# Mutations at the interface of a nanobody designed against thioredoxin

Thioredoxin target: MVEIFGFEGYNCKYCQNAKRLCEARKIPYIYIPVNDGVDENGRPVKIDSIIADIQDRAGVEVIATMPQIFYDGDYIGGFDEFRSFVVKNKING

Starting nanobody (VHH, 122 residues): QVQLVETGGGLVQAGGSLRLSCAASGNIFSIEIMGWYRQAPGKQRELVAAIYSSGTTAYADSVQGRFTISRDNAKNAVYLQMNSLTPEDTAVYFCNAYARGAGPGGTRDYYWGQGTQVTVSS

The predicted pose of the binder on its target:
Amino acid sequence: MVEIFGFEGYNCKYCQNAKRLCEARKIPYIYIPVNDGVDENGRPVKIDSIIADIQDRAGVEVIATMPQIFYDGDYIGGFDEFRSFVVKNKING
Amino acid sequence: QVQLVETGGGLVQAGGSLRLSCAASGNIFSIEIMGWYRQAPGKQRELVAAIYSSGTTAYADSVQGRFTISRDNAKNAVYLQMNSLTPEDTAVYFCNAYARGAGPGGTRDYYWGQGTQVTVSS
């Protein structure tokens, strides 16, 4: 199962690409928004507890990009890492 | 605030069944996603099953066909029916919810229960 952490109500091309890849290959996934809307400048208002959970699970100090993707509990990375992982390991639903 | 309480864990022999329950309480506007995670000693926490408010579900491959997640929206509760248990299912099981608190200052957040131990003996 895939966990996709990404933005909601904000244009995130790679977040949408991750969902589409899962749908095309019939990979079971959930999408977990990491923000509670956007601020007056259109920037996502990040949910600190979710960001901290990702940092802890991934073993990283900084999350610079979205999405952040886990497969069966293991940290994969962003969309490029996920696409490569899916192709290399021949993951399908 | 939203609070989650799990029940139904325990010791069971291999091949047996358990039903986990989790009730959300507090000042709740909506609960979009509920799920069950598990963590075995020395392993990372993994998502076992999730259910959207719509009733759409997702399962980990390791539990597909053995576990069933269900949801009672009126009670703000989620259940995990676990059948054909094996020692590899031994873990602490955590209830999780993506929810919004009620009221004008209510925000969306990711809430966790305290966990309930499931032990499957061979």

The site on thioredoxin centred on strand residues E3, F5, I30, Y31 and I32, together with a helix bearing S49, I50 and D53. It also took in the target's loop residues M1 and I47 and its acidic E8 and D36. Numbering is sequential along each chain and follows no antibody scheme.

In the starting model, the nanobody's framework supplied a hydrogen bond from Y37 to target E3 and a salt bridge from R45 to target D53, while its L47 lay against target M1, E3 and I30. In CDR2, A50 and Y52 covered target I30, Y52 hydrogen-bonded to the backbone of target Y31, and A58 met target M1. In CDR3, Y98 and Y110 shared target I50, R108 paired with target E8, and D109 hydrogen-bonded to target S49.

All structures and outcomes here came from computational prediction, and none was measured in an experiment. Each step mutated the best design so far, called the working design, and was compared with it.

## Step 1: R108Q

With R108Q in CDR3, computed binding went up. The arginine had formed a salt bridge with target E8 and a backbone hydrogen bond to target D36. Glutamine gave up the salt bridge, kept the hydrogen bond and settled against target D36 and I47. The closer fit of the shorter, neutral side chain may have outweighed the lost charge pair in this setting. R108Q was carried forward.

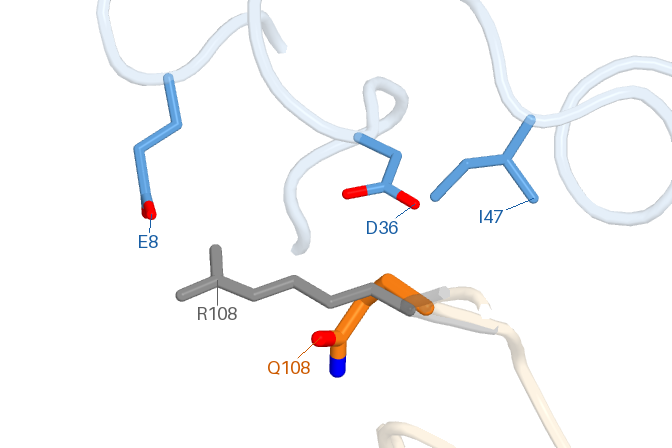
R108Q beside target E8, D36 and I47, with the old side chain in gray, the new one in orange and target residues in blue. Throughout, dashed lines are the polar contacts of just the one model drawn; the description keeps to bonds found in a majority of the models.

## Step 2: Y52L/D109N

The Y52L/D109N variant was expected to be a much weaker binder and was discarded. In CDR2, leucine had no hydroxyl to sustain the hydrogen bond to the backbone of target Y31, and it found no lasting contact. In CDR3, N109 preserved the bond to target S49. Elsewhere, binder Q44 gained a hydrogen bond to the backbone of target R57, and binder D61 replaced E46 as the acidic neighbour of target D72. Losing the tyrosine seemed the likelier cause, although the two mutations were not separated.

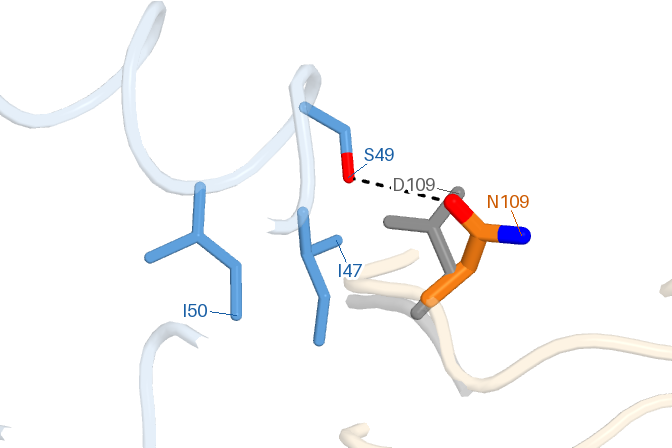
D109N with target I47, S49 and I50.

## Step 3: A50L/Y98V

Computed binding fell sharply with A50L/Y98V, and the working design stood. A50 in CDR2 had rested on target I30, and Y98 in CDR3 on target P33 and I50. The variant could not be placed reliably on the target, so its contacts were unknown. Leucine may have crowded a space suited to alanine, valine may have been too short to replace the aromatic ring, or both.

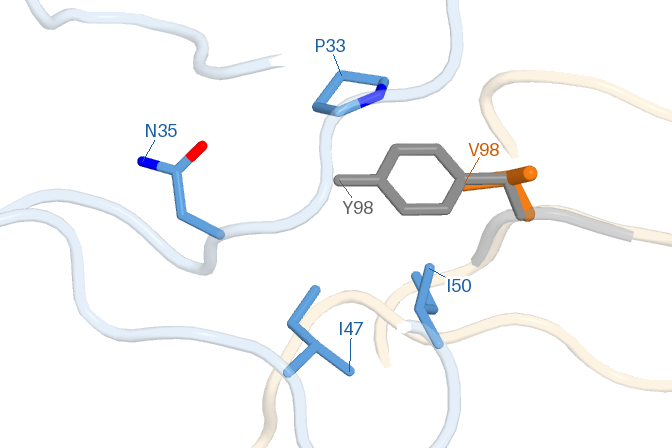
Y98V with target P33, N35, I47 and I50, the variant overlaid on the earlier design's pose.

## Step 4: Y59F/Q108K/D109A

Y59F/Q108K/D109A lowered computed binding and was not kept. F59 in CDR2 only grazed target M1 and P28, as the tyrosine had. K108 formed a salt bridge with target E8 and held on to D36, but no longer lay against target I47, while A109 lost the hydrogen bond to target S49. Binder Y98 picked up target I47 and binder Y110 gained a backbone hydrogen bond to target S49, but binder E32 came close to the similarly charged target E8. These mixed changes pointed to no single cause.

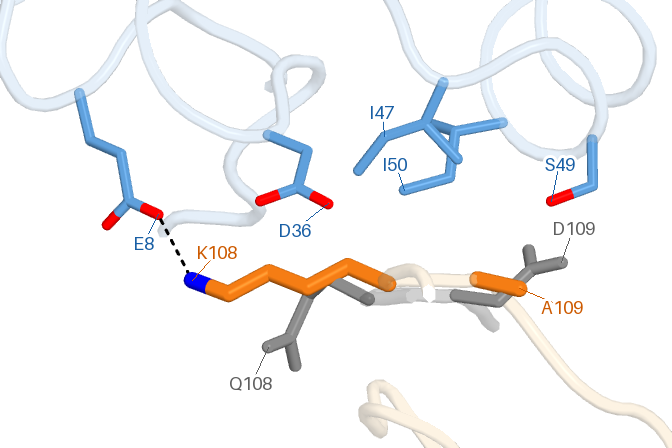
Q108K/D109A among target E8, D36, I47, S49 and I50.

## Step 5: Y110V

Y110V in CDR3 left computed binding essentially unchanged. The tyrosine had reached target F5, I32 and I50, whereas valine sat against the target helix at S49 and I50. Binder Y98 also lost touch with target P33. The large ring thus appeared dispensable when a small hydrophobic side chain still met target I50. The working design retained Y110.

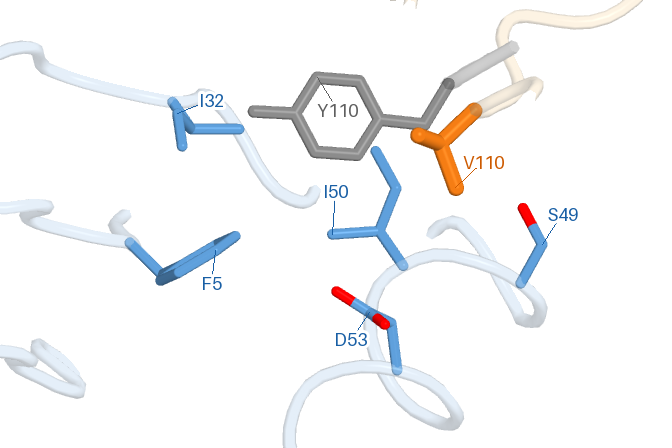
Y110V with target F5, I32, S49, I50 and D53.

## Step 6: I33L/Q108R/D109E

A weaker binder was predicted for I33L/Q108R/D109E, which was set aside. L33 in CDR1 brushed target I30, Y31 and I32, and E109 maintained the hydrogen bond to target S49. R108 recovered the salt bridge with target E8 at the expense of contact with target I47. Binder R45 also met target R57, and binder E46 moved away from target D72. Undoing step 1 may have contributed to the decline, but the other two mutations could not be excluded.

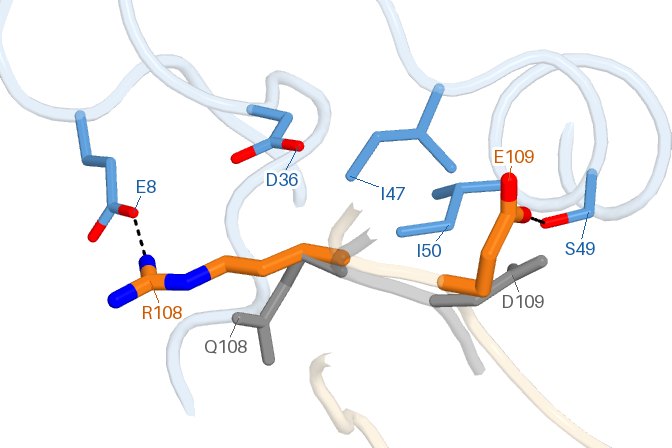
Q108R/D109E with target E8, D36, I47, S49 and I50.

## Step 7: F29S/Q108R

Computed binding went down with F29S/Q108R, so Q108 stayed. Position 29 in CDR1 had no persistent contact with the target as either residue. Arginine once more paired with target E8 and left target I47, reversing the exchange of step 1. Serine might also have disturbed the CDR1 loop by removing a large hydrophobic group, although the contacts gave no evidence of this.

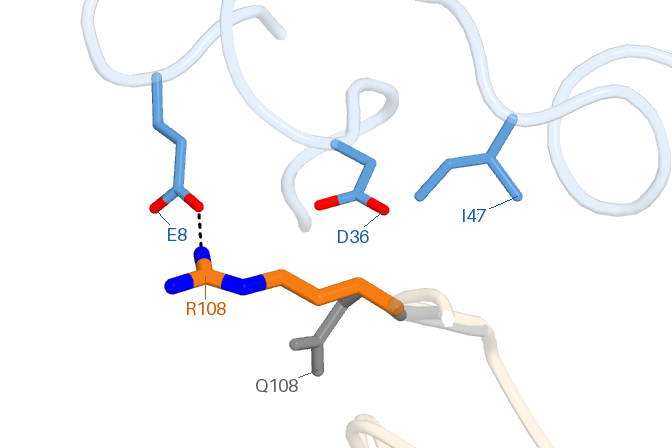
Q108R beside target E8, D36 and I47.

## Step 8: Y52I/D109S/Y110L

Y52I/D109S/Y110L was expected to bind far more weakly and was dropped. The original residues had provided hydrogen bonds to the target's Y31 backbone and S49, along with hydrophobic contact with its F5, I32 and I50. No dependable model of the new complex emerged. Like leucine in step 2, isoleucine at position 52 lacked a hydrogen-bonding side chain, which made it a plausible but unproven contributor.

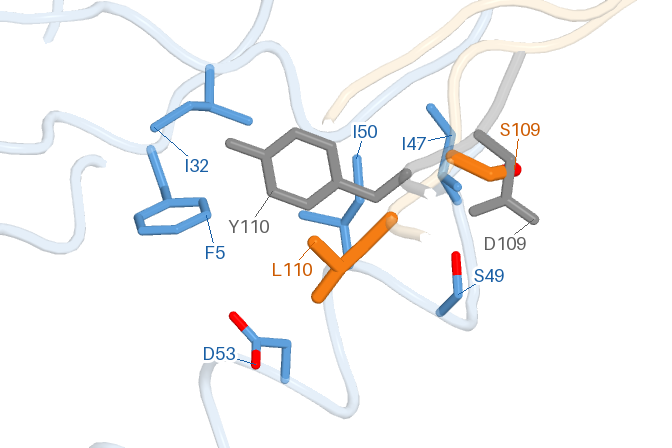
Y110L/D109S with target F5, I32, I47, S49, I50 and D53.

## Step 9: Y98Q

Y98Q alone caused a large drop in computed binding. The tyrosine had lain across target P33 and I50, and with glutamine the nanobody's position on the target became uncertain. A flexible, polar amide was probably a poor substitute for a broad ring on this nonpolar patch. The result also suggested that losing Y98 could have been enough to explain step 3. Y98 was retained.

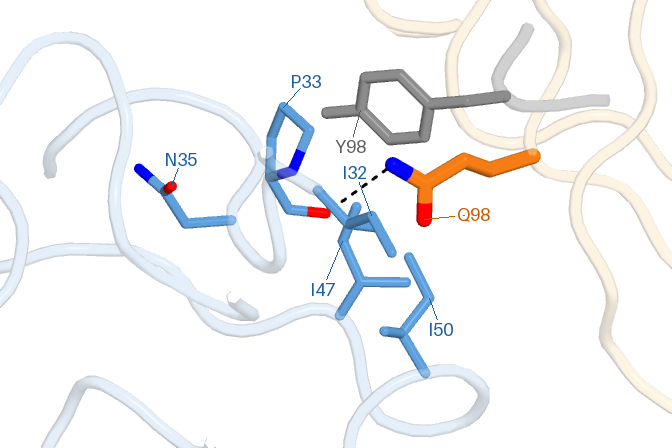
Y98Q with target I32, P33, N35, I47 and I50.

## Step 10: Y59F/D109A/Y110V

Y59F/D109A/Y110V was expected to be a stronger binder and became the working design. F59 remained at the fringe, and A109 exchanged the hydrogen bond to target S49 for light contact with target I47, S49 and I50. V110 lay against target S49 and I50 and made a backbone hydrogen bond to S49. In the framework, W112 gained a hydrogen bond to target D53, and R45 was no longer near the positive target R57. Binder Y98 lost target P33, and binder Q108 lost its backbone bond to target D36.

All three mutations had appeared without benefit in step 4 or 5, so the gain seemed to depend on context. Two smaller neighbouring side chains may have let CDR3 fit the target helix better.

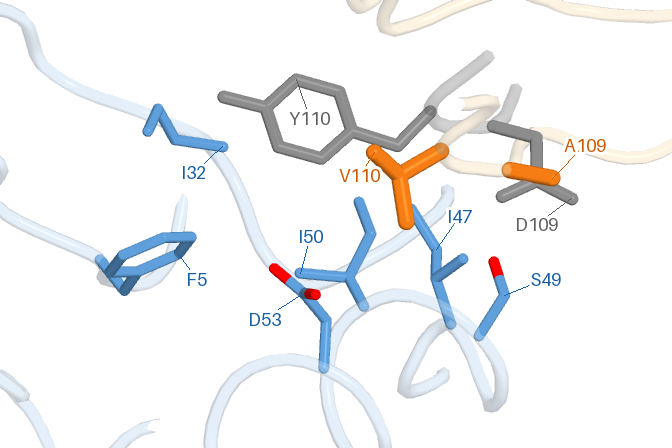
Y110V/D109A with target F5, I32, I47, S49, I50 and D53.

## Step 11: Y52R

Y52R reduced computed binding and was not adopted. Arginine still hydrogen-bonded to the backbone of target Y31, but it lost the tyrosine's contact with target I30. The hydrogen bond alone therefore appeared insufficient, probably because the ring also covered a hydrophobic side chain on the target strand.

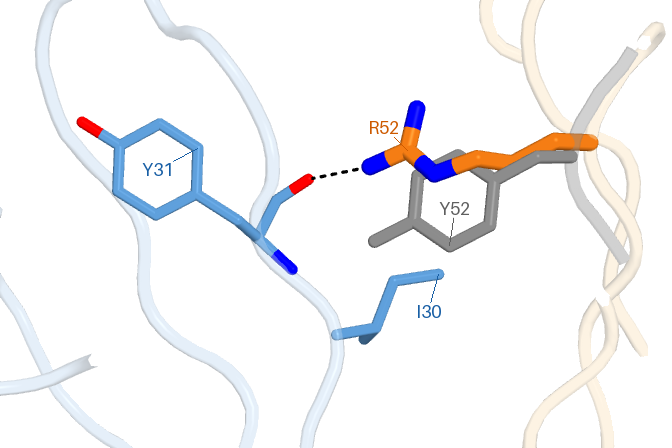
Y52R beside target I30 and Y31.

## Step 12: I33L/Y52K

With I33L/Y52K, computed binding declined, and neither mutation was kept. Lysine reached target I30 but made no hydrogen bond to target Y31, the reverse of arginine. Binder L33 now pressed against target I30 and I32, while binder L47 and A50 lost their hold on I30. The leucine may have merely displaced existing contacts, and the lysine seemed to fill only one of the tyrosine's two roles.

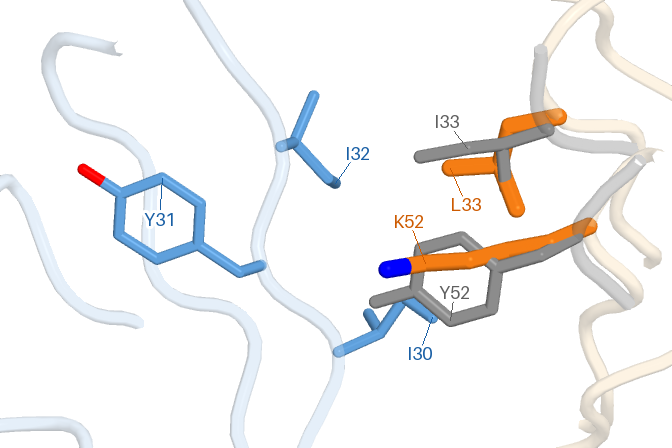
Y52K/I33L with target I30, Y31 and I32.

## Step 13: T56D/Q108K

Computed binding rose with T56D/Q108K, and both mutations were carried forward. Position 56 in CDR2 made no consistent target contact before or after. K108 added a salt bridge with target E8 while staying against target D36 and I47, whereas in step 4 it had lost I47. The altered CDR3 may have allowed the charge pair and the packing to coexist, though an indirect contribution from T56D remained possible.

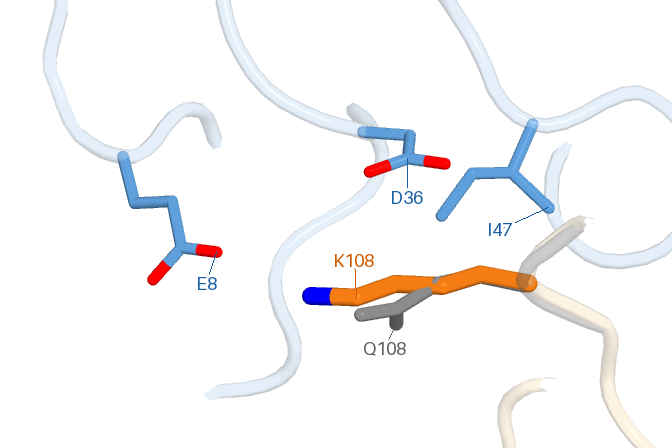
Q108K beside target E8, D36 and I47.

## Step 14: A58P/F59M/Y98G

A58P/F59M/Y98G was predicted to be a much weaker binder and was rejected. The nanobody adopted a different pose, with position 58 moving from target M1 to K26 and P28, and M59 skimming target G93. Binder Y98 had covered target I32 and I50, but glycine made only faint contact with target M1 and I30. Removing the ring probably cost an anchor, as in step 9, and proline may also have strained CDR2.

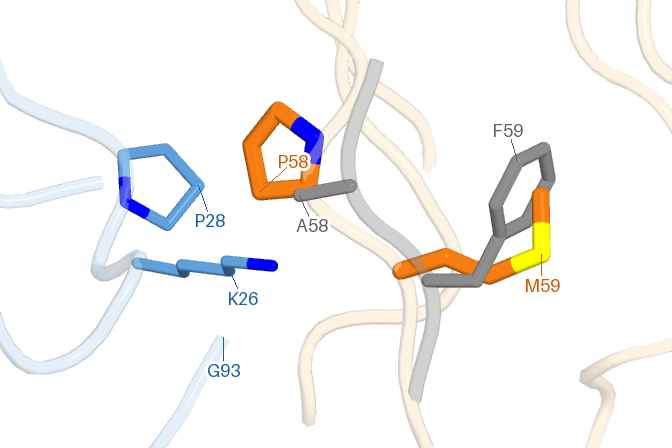
A58P/F59M with target K26, P28 and G93, the old binder overlaid on the new pose.

## Step 15: F59Y/K108R

Computed binding held about level with F59Y/K108R, leaving the working design as it was. Y59 stayed on the margin near target M1 and P28. R108 formed salt bridges with target E8 and D36 and, unlike the earlier arginines, also lay against target I47. Either basic residue seemed acceptable when that contact survived, and the extra salt bridge brought no evident gain.

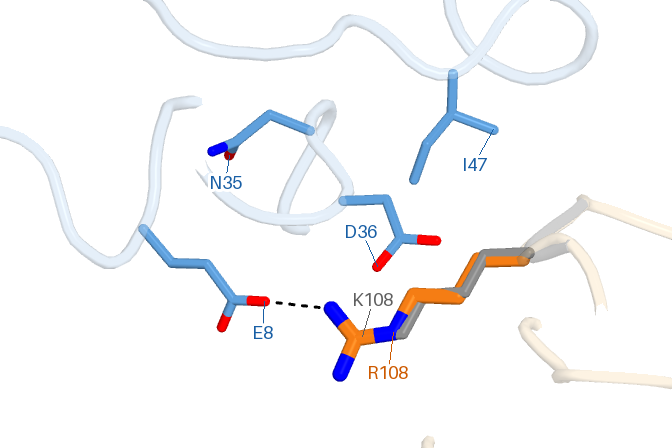
K108R with target E8, N35, D36 and I47.

## Step 16: F59M

F59M made no appreciable difference to computed binding, and F59 was retained. Methionine, like phenylalanine, had only glancing contact with target M1 and P28. This tolerance suggested that the loss in step 14 came mainly from the other mutations.

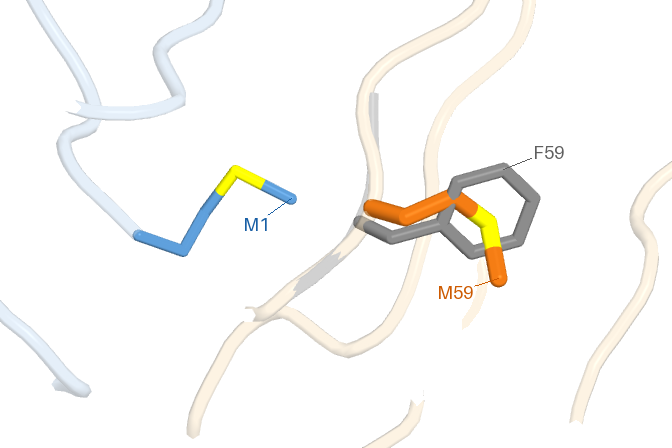
F59M near target M1.

## The final design and the target's preferences

The best design came from step 13 and differed from the start by T56D/Y59F/R108K/D109A/Y110V. It was expected to be a much stronger binder than the starting nanobody, and its interface was predicted with confidence.

Final sequence: QVQLVETGGGLVQAGGSLRLSCAASGNIFSIEIMGWYRQAPGKQRELVAAIYSSGDTAFADSVQGRFTISRDNAKNAVYLQMNSLTPEDTAVYFCNAYARGAGPGGTKAVYWGQGTQVTVSS

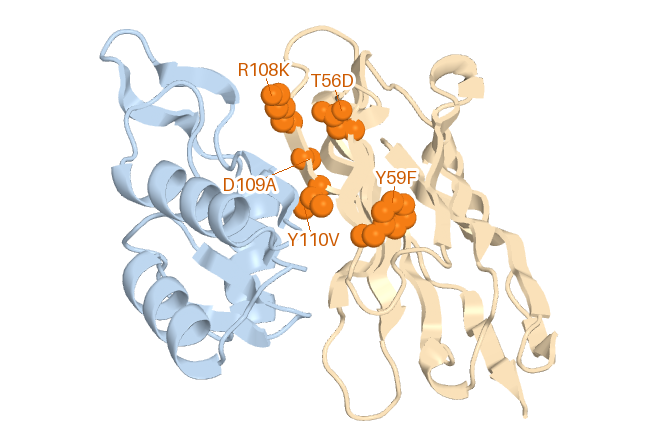
The whole final complex, with the target in pale blue, the binder in pale orange and the side chains that differ from the start as orange spheres.

The predictions favored two binder tyrosines as anchors: Y98 over target I32 and I50, and Y52 both covering target I30 and hydrogen-bonding to the backbone of target Y31. Around them, binder L47, A50 and A58 covered the target's M1 and I30 patch. Binder Y37, R100 and W112 supplied polar partners for target E3, D36 and D53, respectively, although these three positions were never mutated.

Along the target helix, the predictions favored small nonpolar side chains at binder positions 109 and 110 in combination. At position 108, a positive charge facing target E8 appeared useful only when the side chain also lay against target I47. Binder position 59 tolerated tyrosine, phenylalanine or methionine. The changes to avoid, on this computed evidence, were removing the ring at 98, giving up either role of Y52, and gaining a salt bridge at 108 at the cost of hydrophobic contact.